User: A loop phenylalanine, accompanied by acidic and basic residues, marks this site on a Methanobrevibacter cyclase family protein. What does a minibinder need here?

Target: MKFIDLTHKLENNIKPYPGDPDLNIEYIDSLNNNGECNLSKLTSSNHTGTHIDSPYHYFNNLDKIPDLELENLIGPCNILDASPVKRNDDINVNDIKNIPESLEKIVVLKTLWAKNFNSDKYFLNNPSLSIEFAKLLVENDVSLIATDMSSPDFYGETKIHKYLLKNNVLIIENLCNLDLLKKDKYYGYFIPLKINSEASLIRAFVRDI

Starting binder: MLTERDLRRARSYARVLRYIAEHGGDEELFGRISPESLAILEQALENNSLEGISPEALEKAMREADEVDERYDAMQ

This is the structural model for those sequences.
Amino acid sequence: MKFIDLTHKLENNIKPYPGDPDLNIEYIDSLNNNGECNLSKLTSSNHTGTHIDSPYHYFNNLDKIPDLELENLIGPCNILDASPVKRNDDINVNDIKNIPESLEKIVVLKTLWAKNFNSDKYFLNNPSLSIEFAKLLVENDVSLIATDMSSPDFYGETKIHKYLLKNNVLIIENLCNLDLLKKDKYYGYFIPLKINSEASLIRAFVRDI
Amino acid sequence: MLTERDLRRARSYARVLRYIAEHGGDEELFGRISPESLAILEQALENNSLEGISPEALEKAMREADEVDERYDAMQ
């Protein structure tokens, strides 16, 4: 296998963050219904499924998705293994089994929390980064943290989001298949739409270096 | 001695319980958490503080909140 896909399938039954709009794929023309082609309309939150947040999500004066530098979205990434994680609890630096001497600018935080993706507990009981862990990312010039959790914050909290985004650490949420990542490093691709907004659906995938 | 981590966890549990109360949680379910424990968790959320709360009282509140949460999840 050359690539490992880390992206959730977008389909009508995907769960949004509680309170966010549902995703809807509506076929306005369909070969199965005697139409000329298959053509669909997509309606979705920018934060449903595997997606990236820009600083504009919390700060009106900071970058939107189109302003992001592609060099920060593609490249070598560390896989930091914090699994297993405890619901409603912090993930600390000392929970990381394989912390390297130096961090790449792209960090994938493997928690295996994605096992809960089809349950409300995925959002409600989401673990959080500790404040110390978020500070370590900033201090080591990390530009992107990507995770298979629903958030770097506890449900309903925003402190870790705001800290990271204010310090130019981008956030990817809702990765999957991190159990397939057996090595400590991969070459990662975290590709947004060039959408003029605060967040984007992405295709996330990695290859061997 | 209670820490920032304890406060953040207590706030997390309080938000979970508020969600449950708004989404079908009933008297039987909330009978699994004492009024004292619920007040502790609400204090964490509303006041951003665990002042005056013993570690033992907080541990009890979190266990009871876990039970409410686990029971709610099984009902879904």

Advisor: Every structure and outcome here is a computed prediction, with no measured affinity behind it. Initially, binder helix 1 lies against that phenylalanine, target F154, its arginines pairing with target D89, D90 and E157. Acids on helix 4 meet target R87 and K121. Each variant modifies the reference, the best design so far. Residues belong to the binder unless marked as the target's.

User: What does R8E+Y13E+Y19K do?

Advisor: It ranks far worse, with no reliable placement on the target. R8 originally pairs with target D90, while the tyrosines cover target N88, L124 and Y155. Charge reversal could repel that aspartate, but the three effects cannot be separated.

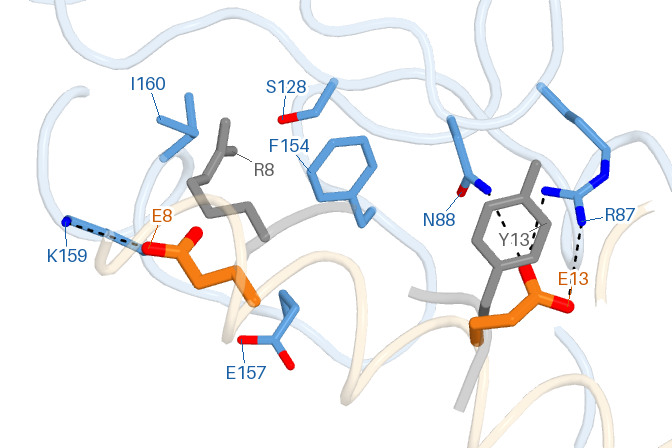
R8E and Y13E, with old side chains gray, new ones orange, and target residues including N88, F154 and E157 blue. In every panel, a dashed line is a polar contact in that particular model; the text follows the consensus of the predictions, so the two can differ.

User: And Y13A?

Advisor: It is expected to hurt. Alanine gives up the ring's packing against target N88, and neighboring S12 loses its hydrogen bond there, suggesting that tyrosine steadies this patch.

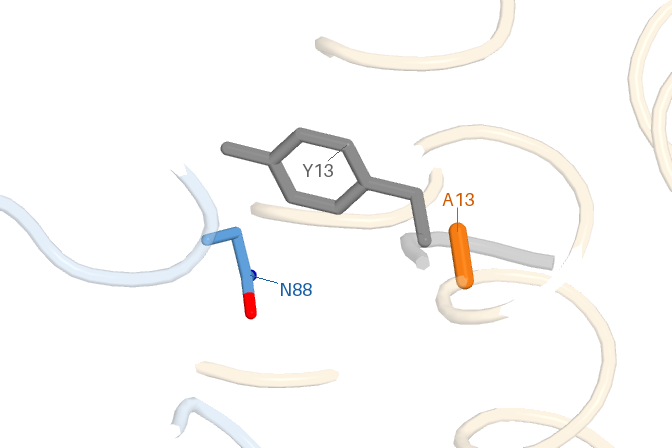
Y13A beside target N88.

User: How about R11P?

Advisor: The design ranks far worse. R11 forms a salt bridge with target E157, whereas the variant has no dependable pose. Proline lacks a backbone amide hydrogen and probably disrupts helix 1.

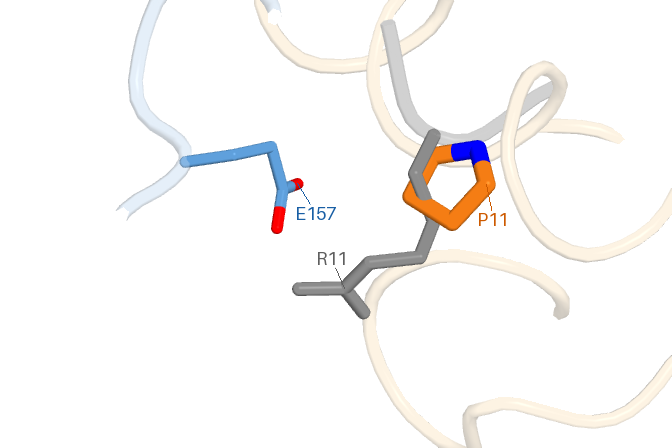
R11P with target E157.

User: What happens with R15Q?

Advisor: It ranks worse. Glutamine still hydrogen-bonds to the backbone of target G156, but loses the salt bridge to target E157 and the packing against target Y155. Arginine's charge and reach both seem useful.

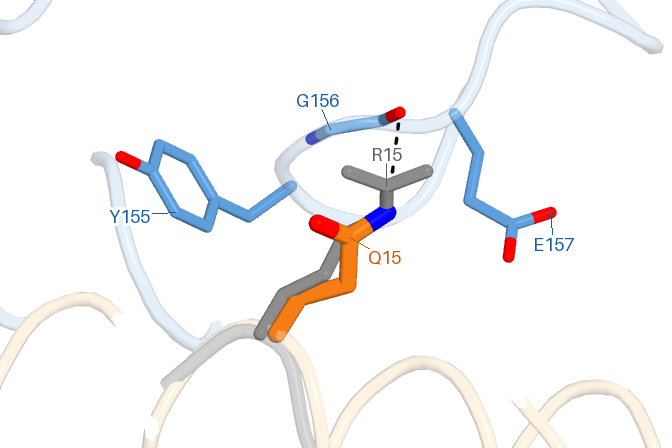
R15Q near target Y155, G156 and E157.

User: And R9I+S34D+D69L?

Advisor: Together they are expected to hurt. I9 rests against target F154, abandoning arginine's polar links to target N88 and D89. L69 touches target N125 but cannot keep aspartate's salt bridge to target R87. Loop position 34 makes no lasting contact either way. The lost polar links may account for the result.

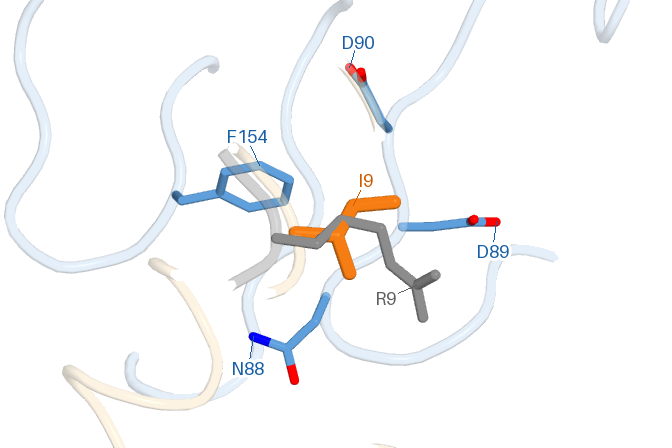
R9I among target N88, D89, D90 and F154.

User: What about D69M?

Advisor: This ranks better and becomes the reference. On helix 4, methionine trades polar bonds with target R87 and N125 for packing against target D120, K121 and L124. Its flexible chain plausibly reaches their nonpolar portions, since even charged residues offer carbon surfaces.

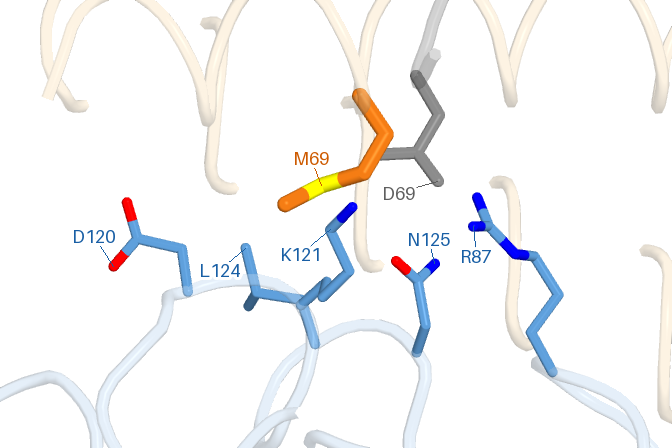
D69M with target R87, D120, K121, L124 and N125.

User: How does S34T fare?

Advisor: It is expected to help, and is carried forward with D69M. Neither side chain steadily touches the target from this loop, so contacts do not explain the gain.

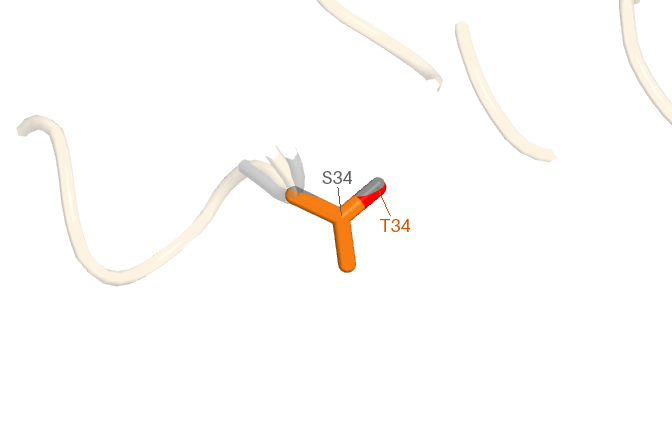
S34T, with no target residue close enough to show.

User: And E22A?

Advisor: The ranking is essentially unchanged, so the reference stays. Neither glutamate nor alanine engages the target from this helix 1 position.

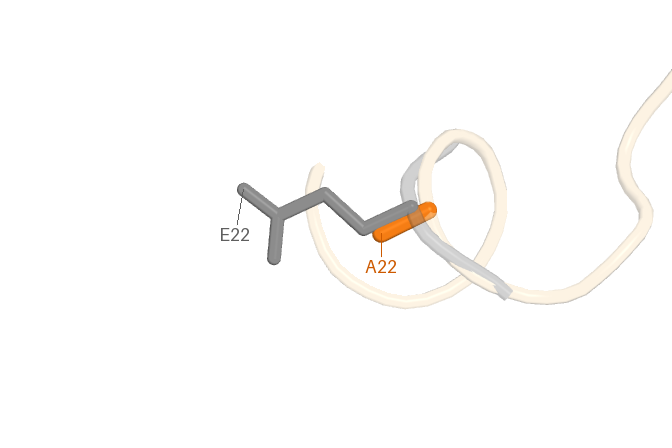
E22A, with no target residue nearby.

User: What comes of Y19I+E70D+Q76M?

Advisor: That combination ranks worse. I19 retains target L124 and Y155 but misses target P18, which the reference's tyrosine reaches, and R15 loses packing too. D70 preserves the salt bridges to target R87 and K121, while terminal position 76 only grazes target D120 either way. The missing ring is a plausible cause, though not isolated here.

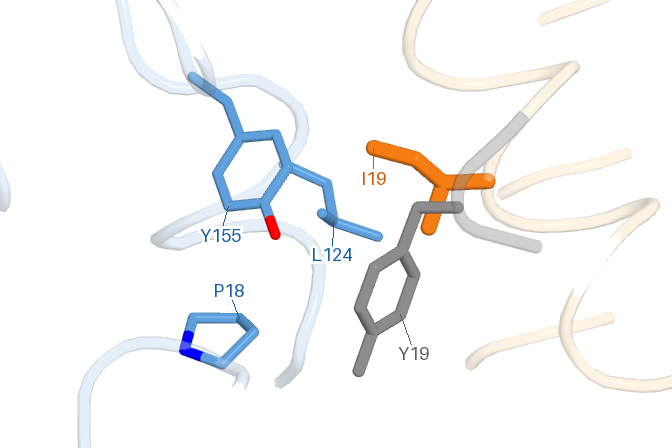
Y19I beside target P18, L124 and Y155.

User: What about Q43R?

Advisor: It ranks about level and is not kept. This helix 3 position has no persistent target contact before or after.

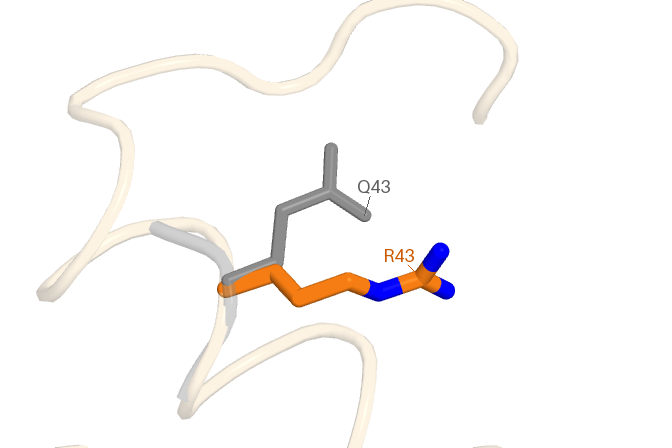
Q43R, without any target residue in range.

User: And Y19L by itself?

Advisor: It is expected to hurt greatly. Like isoleucine, leucine keeps target L124 and Y155 but loses target P18, and R9 again loses its salt bridge to target D89. Hydrophobicity alone appears insufficient: this patch seems to suit tyrosine's longer, flat ring.

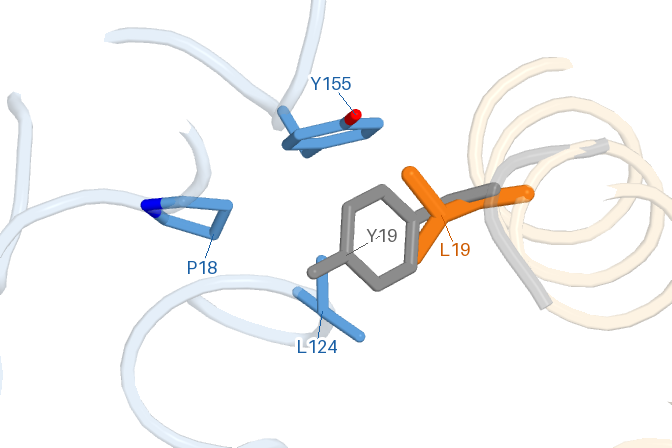
Y19L against target P18, L124 and Y155.

User: How does R11Y+G31A+Y72W compare?

Advisor: It ranks better, and all three substitutions enter the reference. Where Y72 on helix 4 only brushes target D120, tryptophan packs against it and forms a hydrogen bond, as its broad ring and NH group allow. Position 11 skims target E157 before and after, and position 31 on helix 2 has no steady contact. W72 offers the most visible explanation, but alanine might also stabilize its helix, and none is isolated.

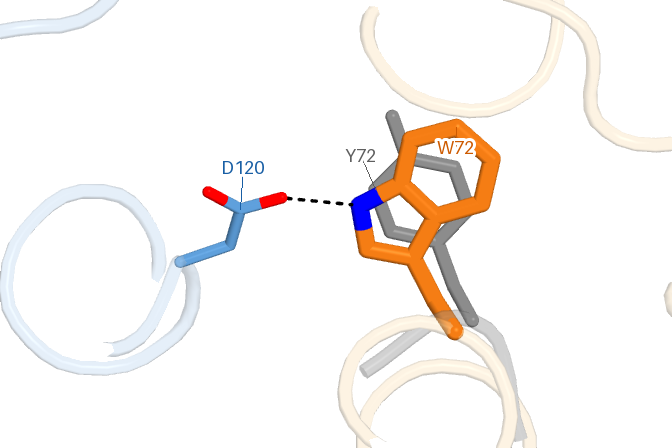
Y72W next to target D120.

User: What does R5K+E70A+D73N do?

Advisor: The result ranks far worse. K5 keeps arginine's salt bridge to target D89 but loses the one to target D95. A70 drops the bridges to target R87 and K121. N73 removes a like-charge encounter with target D120, yet also forfeits a bridge to target K121. Reduced charge pairing across both helices probably contributes.

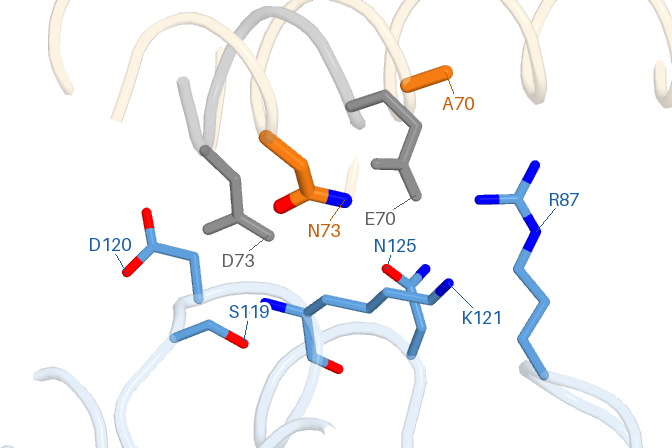
D73N and E70A near target R87, S119, D120 and K121.

User: And R8H?

Advisor: This is expected to hurt badly. In the reference, R8 bridges target D90 and E157, hydrogen-bonds to target S128 and lies against target F154. Histidine manages only the phenylalanine contact and a hydrogen bond to the glutamate. Shorter and mostly neutral, it presumably cannot span both acids.

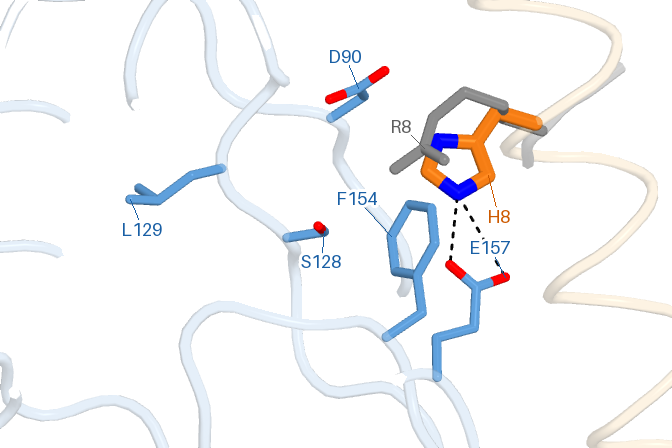
R8H among target D90, S128, F154 and E157.

User: What about R8I?

Advisor: It too ranks far worse. Isoleucine preserves packing against target D90 and F154 but none of arginine's polar bonds, suggesting that covering this surface is not enough.

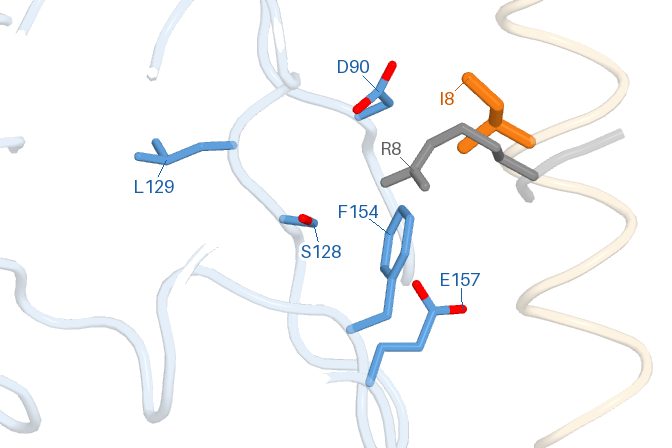
R8I with target D90, S128, F154 and E157.

User: And M69L?

Advisor: Leucine ranks much worse. Methionine nestles against target D120, K121, L124 and N125, whereas leucine scarcely reaches target N88 and N125. The two are similarly hydrophobic, so the longer, unbranched shape probably matters. That also fits the poorer showing of the earlier variant containing D69L.

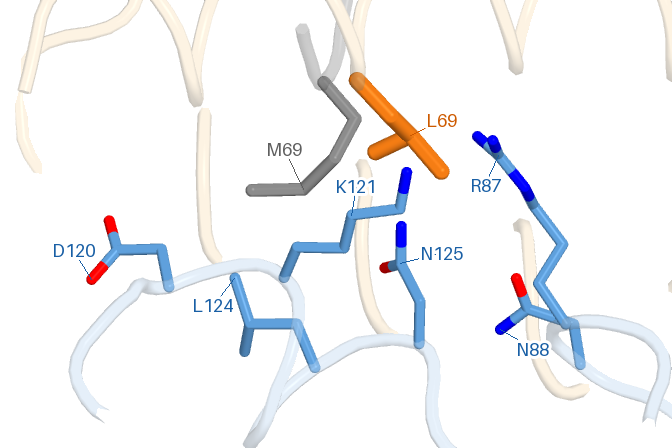
M69L near target N88, D120, K121, L124 and N125.

User: Which design is best overall?

Advisor: The one carrying R11Y+G31A+S34T+D69M+Y72W, which ranks far better than the start and has a confidently predicted interface.

Its sequence: MLTERDLRRAYSYARVLRYIAEHGGDEELFARITPESLAILEQALENNSLEGISPEALEKAMREADEVMERWDAMQ

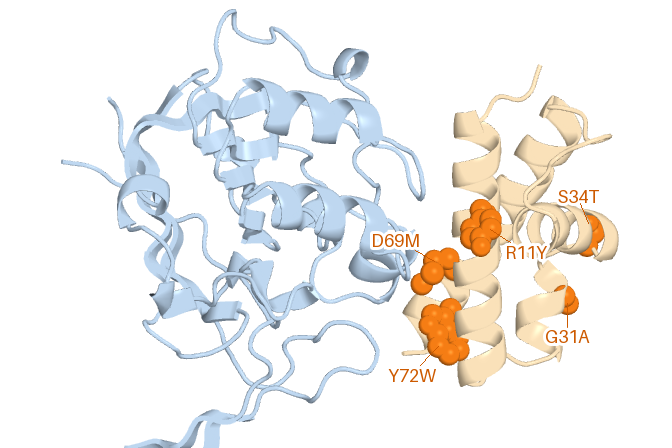
The final complex, with the target pale blue, the binder pale orange and substituted side chains as orange spheres.

User: So what does this target want from a binder?

Advisor: The predictions favor two helices combining complementary charge with well-fitted packing. On helix 1, they favor arginine at 8, against target F154 and between target D90 and E157, and at 15, reaching target Y155 and E157. Tyrosine suits position 13, against target N88, and position 19, across target P18, L124 and Y155. On helix 4, they favor flexible methionine at 69.

Support for R5 and R9 along the target's D89 loop, acidic E70 and D73 facing its basic residues, and W72 against target D120 comes only from combined substitutions. T34 is favored without an evident contact, while positions 22 and 43 tolerate the changes tried.

The predictions argue against proline within helix 1, stripping away the charge pairs at 8 and 15, shrinking the tyrosines at 13 and 19, and treating hydrophobic side chains as interchangeable at 19 or 69.